# Reading an antibody interface with barstar

The target is barstar, the bacterial inhibitor of the ribonuclease barnase. Its site here is mostly helical, mixing charged side chains with hydrophobic patches.

Target: MRGSLDAFNDILGGGFGTPDNGWVLRWLNSELSRSALGYEATARRLQRLLRTCHPSNRPAIQVRLLRAEREEGATLFDEIVEIIRDHGPDPDQPQDGIRLELL

The binder is an antibody Fv with VH and VL chains, each numbered sequentially rather than by an antibody scheme.

Starting binder: VH: EVQLQESGPGLVKPGGSLSLSCAASGFIFSLKDMSWVRQTPERGLEWVAYIGYNGKTSYAPSTVKGRFTVSRDNAKNTLYLQMNSLTSEDTAVYYCAASPGLADDYFYYWGQGTLVTVSS VL: DIQMTQSPASLSASVGDRVTITCRASENIYFLLAWYQQKPGKSPKLLVYNANSLKEGVPSRFSGSGSGTDFSLTISSLQPEDFATYYCQHSLFTPYTFGSGTKLEIK

Predicted structure:
């Protein structure tokens, strides 16, 4: 799971054709995305990862799966939002970074 | 510097209501899960409720039946707890606390605590 | 709900001692255990998360260990400022629950 999200995170860090200074990312129809990337989709992805992941990662993936099955913890939607917001404005340089708009 | 500051102490009669607030600074409030945790000498530390950065709420069973409502205002960096139908068992020091989010619900930052007393 | 059982309830030790306190969960909580220190009149302070990860700024004499149901916190060389009550807490599912605390008295 973190593999493609890690690549997404790296792209947001800059140097891959993204702007070098602050910019706005607008996520259109984000409530539809929230539903599609909810706990059911999150659990299915975690079940796949649990079957294919390195054994050392299994406890963490198992915990996330158990939580998703109880509709607790982060969904895939929440993870993507957090990755984007981790690249948000730095207090030291408030004009830099990505501002996320959920439309 | 991270700060969490709960509203001042409260004294309420049984059956009454009280609203707590917690003002946050020094971190990105909108990315944190926020909780209320209370403490008495008899029961120790007791998690009361949280509201996630995604808006999802959860409540400890001892507070269920609609007596307590947690909410947040990300524009004001403020966490709230509305407490209704209070009893003497709700007397405690109430802390606001922050967690990293994404189901990492250990309490990384804590407020100073505020005393709520429910007494006739 | 998951119950957390701490032991001992209190303990006395001398400066320089190695002390260990324990926490047991009523069911498998994997690695999802945190330790807090609370001094009189103060709020709790996170020491350890995810069983063995030290919070930034916490002295290296503190260490956590364990997984599953049995966990411990060790202070390798007790200092006068370590006089406090220590709590464990699980975060696997809501409700999150704390142990009843271990009061460490320095003598």
């Amino acid at each position: 799971m973190r593999g493609s999200l890690d690549a997404f995170n790296d792209i947001l860090g800059g140097g891959f054709g993204t702007p070098d200074n602050g910019w706005v990312l607008r996520w259109l129809n984000s409530e539809l995305s929230r539903s599609a990337l909810g706990y059911e989709a999150t659990a299915r992805r975690l079940q796949r990862l649990l079957r294919t992941c390195h054994p050392s990662n299994r406890p963490a993936i198992q915990v996330r799966l158990l939580r998703a099955e109880r509709e607790e913890g982060a969904t895939l939607f929440d993870e993507i939002v957090e990755i984007i917001r981790d690249h948000g404005p730095d207090p030291d340089q408030p004009q830099d970074g990505i501002r996320l708009e959920l439309l | 510097e991270v700060q969490l500051q709960e509203s001042g102490p409260g004294l309420v009669k049984p059956g009454g209501s009280l609203s707590l607030s917690c003002a946050a600074s020094g971190f990105i409030f909108s990315l944190k899960d926020m909780s209320w945790v209370r403490q008495t000498p008899e029961r120790g530390l007791e998690w009361v409720a949280y509201i996630g950065y995604n808006g999802k709420t959860s409540y400890a069973p001892s507070t269920v039946k609609g007596r307590f409502t947690v909410s947040r205002d990300n524009a004001k960096n403020t966490l709230y707890l509305q407490m209704n139908s209070l009893t003497s068992e709700d007397t405690a020091v109430y802390y606001c606390a922050a967690s990293p989010g994404l189901a990492d619900d250990y309490f990384y930052y804590w407020g100073q605590g505020t005393l709520v007393t429910v007494s006739s | 709900d998951i119950q957390m059982t701490q032991s001992p309830a209190s303990l006395s030790a001398s400066v320089g001692d190695r002390v260990t306190i324990t926490c047991r969960a009523s069911e498998n909580i994997y690695f999802l255990l945190a330790w807090y220190q609370q001094k009189p009149g103060k709020s709790p302070k996170l020491l350890v998360y995810n069983a063995n990860s030290l919070k930034e700024g916490v002295p290296s004499r503190f260490s956590g260990s364990g997984s599953g149901t049995d966990f411990s916190l060790t202070i390798s060389s007790l200092q006068p400022e370590d006089f406090a009550t220590y709590y464990c807490q699980h975060s696997l599912f809501t409700p999150y629950t704390f142990g009843s605390g271990t009061k460490l008295e320095i003598k």

All structures and binding effects described here, however plausible, are computed rather than measured.

At the start, VL lies along target residues P59 to E72, while VH reaches target Y39, D78, E82 and R85. Both chains meet target R67. Each mutant is built on and compared with the template, meaning the best design so far.

## CDR-H1 and CDR-L3

Problem: VH L31 rests against target R85. Suppose we are considering ordering VH L31F. Is it predicted to bind better or worse than the template?

Solution: Better; predicted binding improves, and VH L31F enters the template. Phenylalanine keeps the packing and adds a hydrogen bond from its backbone to target R85. Elsewhere, VH Y53 replaces VH N54 in bonding to the target D78 side chain, VH K56 bonds to target Y39, and VH D105 forms a salt bridge with target R67. The benefit may therefore involve a wider resettling of VH.

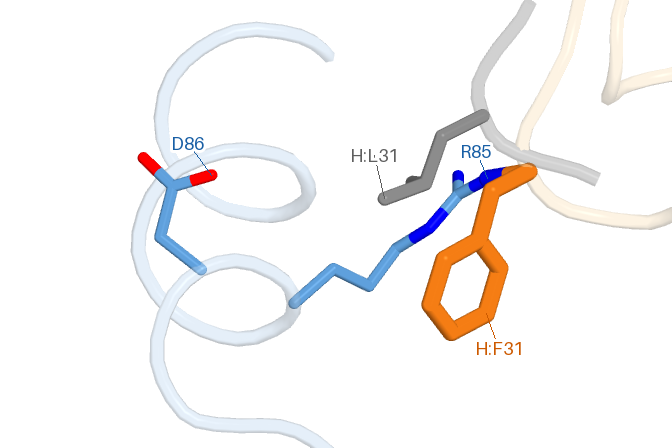
VH L31F beside target R85 and D86, with the old side chain gray, the new one orange and target residues blue. In every panel, a dashed line is a polar contact in that particular model; the discussion ignores those that don't recur across predictions.

Problem: VL L92 hydrogen-bonds to target R67 through its backbone. Would VL L92Y be expected to raise or lower binding?

Solution: Lower it, most likely, so leucine stays. Tyrosine preserves the bond and touches target V63, L66 and R67, but VL Y30 loses target Q62. The larger ring may disturb its neighbours more than its own contacts repay.

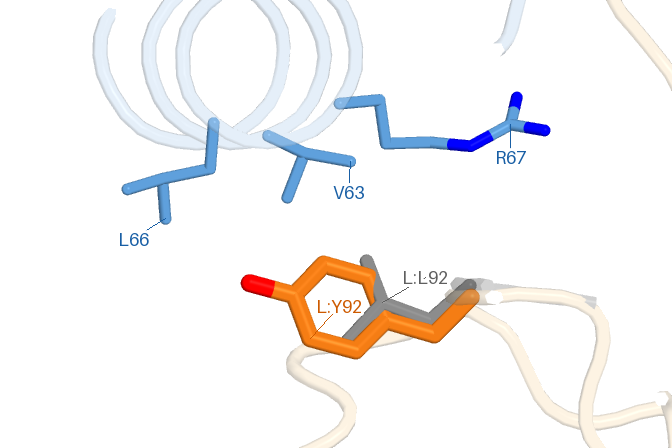
VL L92Y with target V63, L66 and R67.

Problem: VL F93 lies against target L66, R67 and R70. Up, down or flat: where does VL F93R send predicted binding?

Solution: Far down, and the template stands. No reliable bound arrangement emerges, so the new contacts are unknown. Plausibly, a ring suits the leucine and the arginines' hydrocarbon stems, whereas another positive charge is repelled.

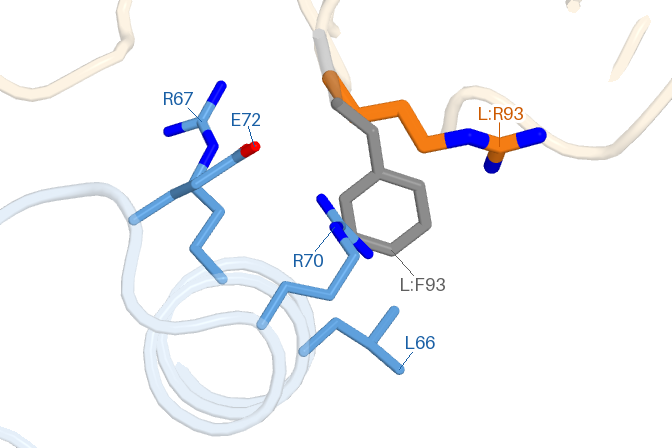
VL F93R with target L66, R67, R70 and E72.

## Along the target's helices

Problem: VH G101 only grazes target E82. Is VH G101I predicted to be deleterious?

Solution: No, it is neutral in the prediction, and glycine stays. Isoleucine packs against target E82, VH F31 reaches target V81, and VH D104 pairs with target R67. However, VH A103 loses its backbone bond to that arginine, and VL Y30 leaves target Q62. Gains and losses may cancel.

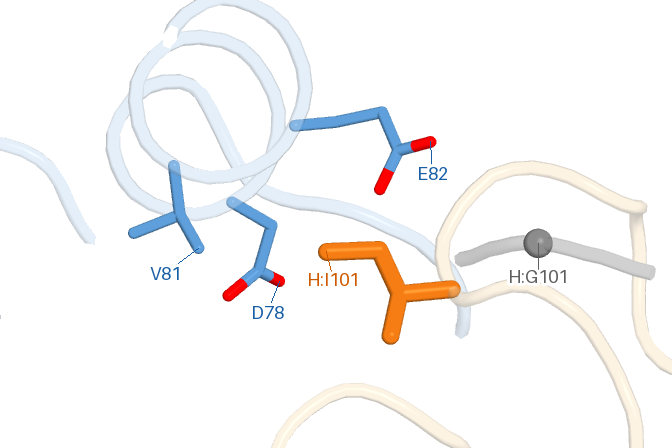
VH G101I with target D78, V81 and E82.

Problem: VH I28 brushes target P89, VL F31 covers target P59, A60 and V63, and VL F93 covers target L66, R67 and R70. Should we expect better or worse binding from a mutant combining VH I28D, VL F31D and VL F93P?

Solution: Much worse; predicted binding drops sharply, and none is kept from this mutant. The binder cannot be placed with confidence. Removing both aromatic rings probably costs packing, and proline may distort CDR-L3, but the blame cannot be apportioned.

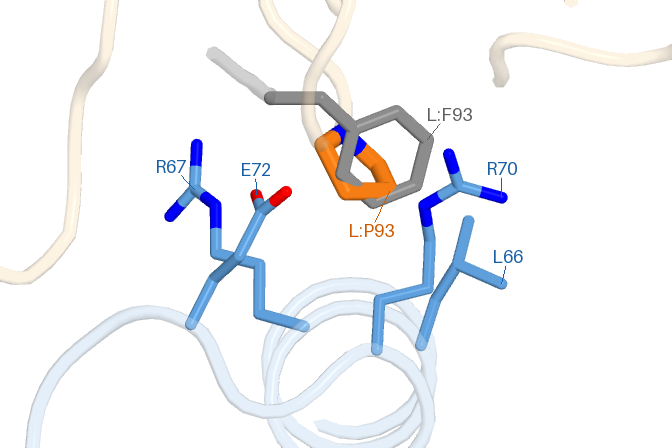
VL F93P with target L66, R67, R70 and E72.

Problem: VH F31 has both packing and a backbone hydrogen bond with target R85. Would VH F31E be expected to raise or lower binding?

Solution: Neither; binding would likely be unchanged, and phenylalanine remains. Glutamate still lies along target R85, trading the backbone bond for a salt bridge. Charge pairing appears to be an equally workable way to engage this arginine.

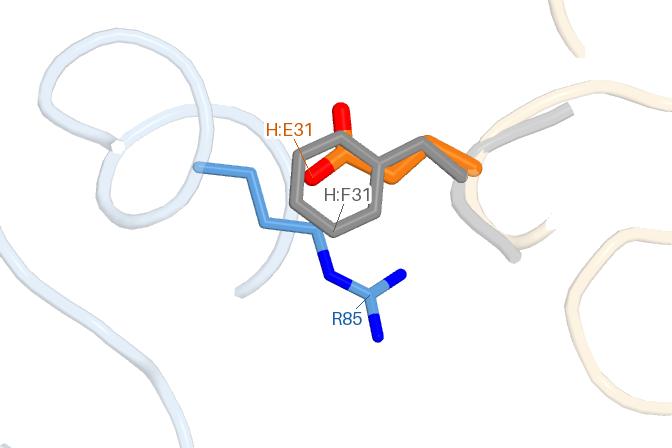
VH F31E with target R85.

Problem: VH L102 contacts target D78 and E82, VL F93 sits on target L66, R67 and R70, and VL Y96 skims target R67 and E72. With VH L102S, VL F93Y and VL Y96W, is predicted binding up, down or flat?

Solution: Flat, so the template is unchanged. Serine hydrogen-bonds to target E82, tyrosine packs only against target R70, and tryptophan finds no lasting partner. VL L92 picks up target V63. The new interactions may offset the lost packing, though individual effects are hidden.

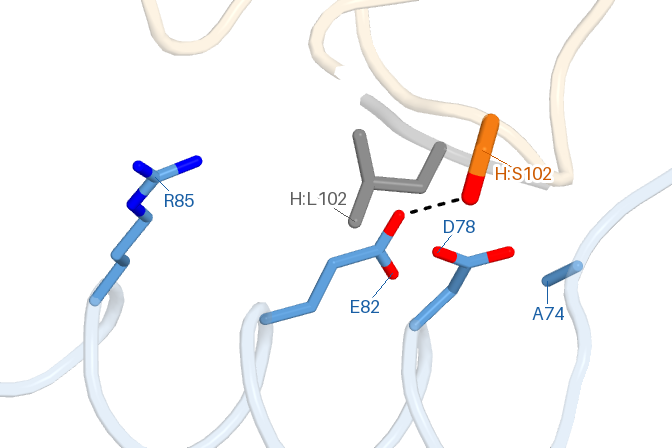
VH L102S with target A74, D78, E82 and R85.

Problem: VL L32 touches target V63. Is VL L32V deleterious to modelled binding?

Solution: No, it is predicted to be neutral, and leucine is retained. Valine still reaches target V63, now joined by VL L92, while VL F93 loses target L66 and R67. A shorter hydrophobic side chain seems sufficient here.

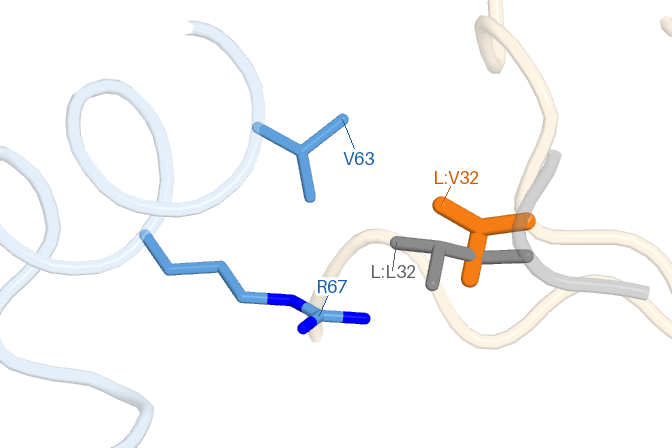
VL L32V with target V63 and R67.

Problem: VL L92 holds target R67 through its backbone. If we order VL L92G, should we expect better or worse binding?

Solution: Far worse, by prediction, and the substitution is dropped. There is no trustworthy pose to inspect. Since tyrosine also fares poorly, leucine may have the size to hold CDR-L3 in shape, with glycine leaving it too flexible. Even a backbone contact can depend on the side chain.

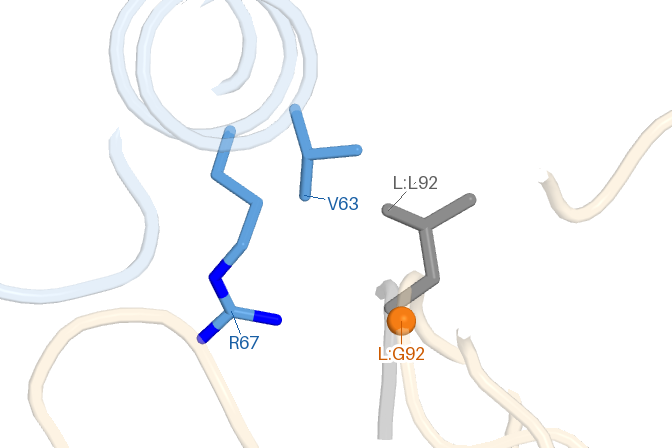
VL L92G with target V63 and R67.

## The VH loops and their VL neighbours

Problem: VH I28 has only glancing contact with target P89, as does VH N54 with target R34 and D78. The VH A103 backbone bonds to target R67. Would VH I28D, N54D and A103L together be expected to raise or lower binding?

Solution: Raise it, most likely, and all three join the template. VH D28 merely brushes target R85. VH D54 forms a salt bridge with target R34, although it sits near the like-charged target D78. VH L103 gives up the backbone bond and lies across target A74, E79 and E82, while VH F31 gains target V81, L100 and L102. Charge pairing and broader hydrophobic burial probably help, but no substitution can be credited alone.

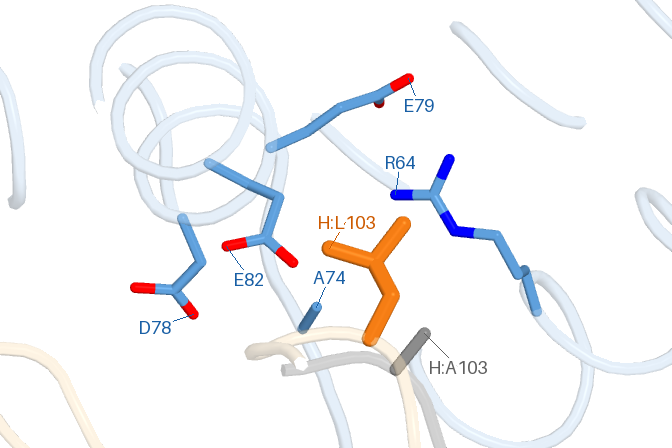
VH A103L with target R64, A74, D78, E79 and E82.

Problem: VH S30 and S58 have no stable target contact, and VL S91 grazes target R67. Up, down or flat: how does predicted binding respond to VH S30R, VH S58H and VL S91A?

Solution: Flat, and none is adopted. Histidine settles against target E72, arginine scarcely reaches target L100, and alanine still grazes target R67. VH D104 is no longer close to the like-charged target E82. These changes may be too peripheral to matter.

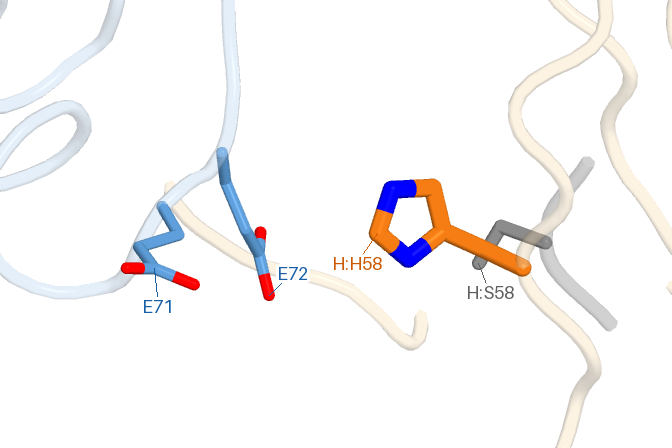
VH S58H with target E71 and E72.

Problem: VH F31 now covers target V81, R85, L100 and L102. VH Y53 hydrogen-bonds to target R34 and D78 and leans on the latter, while VL L92 keeps its backbone bond to target R67. Is combining VH F31H, VH Y53H and VL L92Y predicted to be deleterious?

Solution: Yes, the predicted loss is severe, and the template stands. The complex is too uncertain to assign contacts. VL L92Y is unfavorable alone on the earlier template, and the smaller, polar histidines may add to the cost by weakening VH packing and hydrogen bonding.

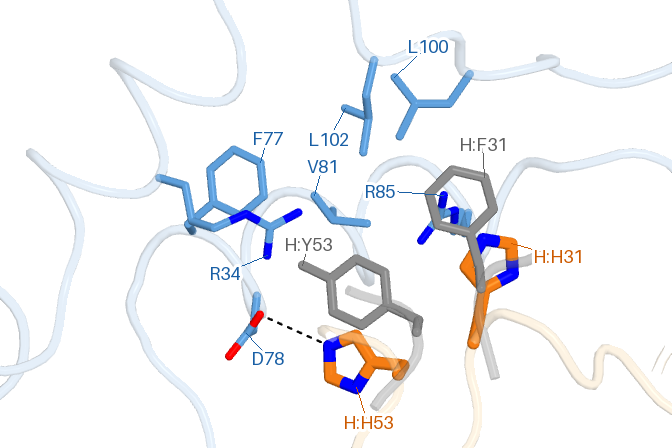
VH F31H and Y53H with target R34, F77, D78, V81, R85, L100 and L102.

## Around CDR-H3 and CDR-L1

Problem: VH L102 packs against target V81 and E82, bonding to the latter through its backbone. VL Y30 covers target Q62, V63 and L66, and VL Y96 hydrogen-bonds to target R67. Would VH L102W, VL Y30F and VL Y96A be expected to raise or lower binding?

Solution: Lower it greatly, most likely, so all are discarded. Phenylalanine preserves the packing at VL position 30, but alanine loses the bond to target R67. Tryptophan spreads over target R64, A74, E79 and E82, while VH L103 loses target A74 and E82. Competition within CDR-H3 and the missing bond may outweigh new contacts from VL S91 to target R67 and VL L92 to target V63.

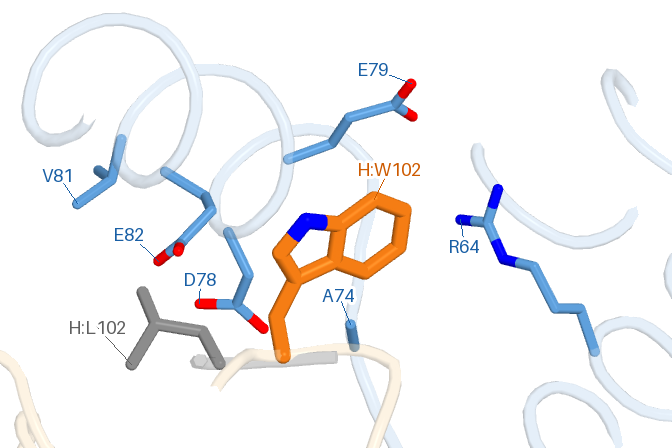
VH L102W with target R64, A74, D78, E79, V81 and E82.

Problem: VH K56 bonds to target Y39 and the target E71 backbone, VH G101 skims target E82, and VL F31 covers target P59, A60 and V63. Is predicted binding up, down or flat with VH K56R, VH G101N and VL F31R?

Solution: Flat, leaving the template as it is. VH R56 keeps target Y39, switches to the target G73 backbone and forms a salt bridge with target D78. Asparagine adds little contact, and VL R31 has no steady partner. VH D54 gains packing against target R34, while VH L103 loses target A74. A gain in CDR-H2 may be masking a loss in CDR-L1.

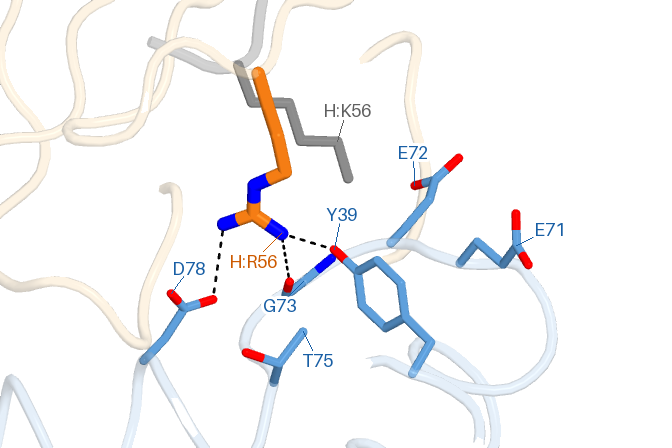
VH K56R with target Y39, E71, G73 and D78.

Problem: VH S99 makes no lasting target contact, VL L32 touches target V63, and VL F93 spans target L66, R67, R70 and E72. Are VH S99Q, VL L32V and VL F93Y together deleterious to modelled binding?

Solution: No, they are predicted to be neutral and are not carried forward. Glutamine remains unengaged, valine keeps target V63, and tyrosine retains target L66 and R70. Target R67 loses VL Y96 but gains VH D105 and VL S91. VH K56 releases target Y39, and VL L92 reaches target V63. The interface seems to absorb these substitutions by redistributing contacts.

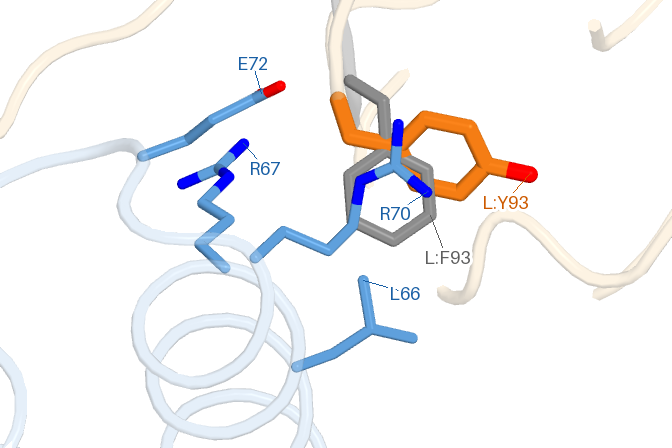
VL F93Y with target L66, R67, R70 and E72.

## The whole interface

The best design carries VH I28D, L31F, N54D and A103L, with VL unchanged. It is predicted to bind far better than the start, with moderate confidence in the modelled interface.

Final binder: VH: EVQLQESGPGLVKPGGSLSLSCAASGFDFSFKDMSWVRQTPERGLEWVAYIGYDGKTSYAPSTVKGRFTVSRDNAKNTLYLQMNSLTSEDTAVYYCAASPGLLDDYFYYWGQGTLVTVSS VL: DIQMTQSPASLSASVGDRVTITCRASENIYFLLAWYQQKPGKSPKLLVYNANSLKEGVPSRFSGSGSGTDFSLTISSLQPEDFATYYCQHSLFTPYTFGSGTKLEIK

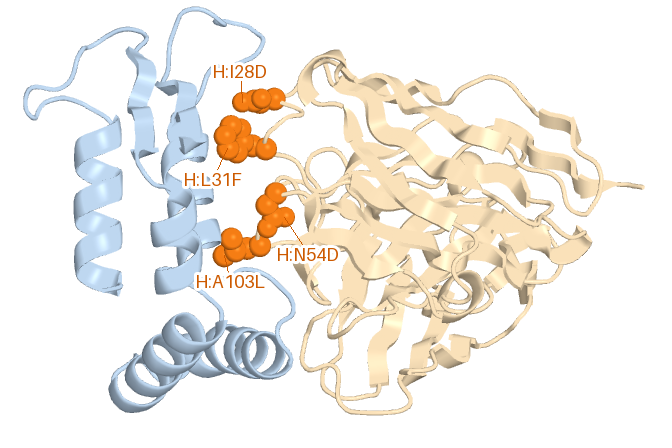
The final complex, with the target pale blue, the binder pale orange and side chains that differ from the start as orange spheres.

On VH, the predictions favor phenylalanine at position 31, against target R85 and the hydrophobic residues nearby, although glutamate does as well on an earlier template. They favor leucines at VH 102 and 103 around target E82, and a polar CDR-H2 in which VH Y53, D54 and K56 engage target R34, D78 and Y39. Support for VH D28, D54 and L103 applies only to the group.

On VL, they favor an aromatic ring at position 93 over target L66 and R70, leucine at 92, and leucine or valine at 32 beside target V63. VL Y30 and F31 cover the same helix, and VL T94 holds target E72. Target R67 is met by VH D105, VL Y96 and the VL L92 backbone.

The predictions argue most directly against arginine at VL 93 and glycine or tyrosine at VL 92. Proline at VL 93, aspartate at VL 31, alanine at VL 96, tryptophan at VH 102 and histidines at VH 31 and 53 also warrant caution, though each is seen only alongside other substitutions.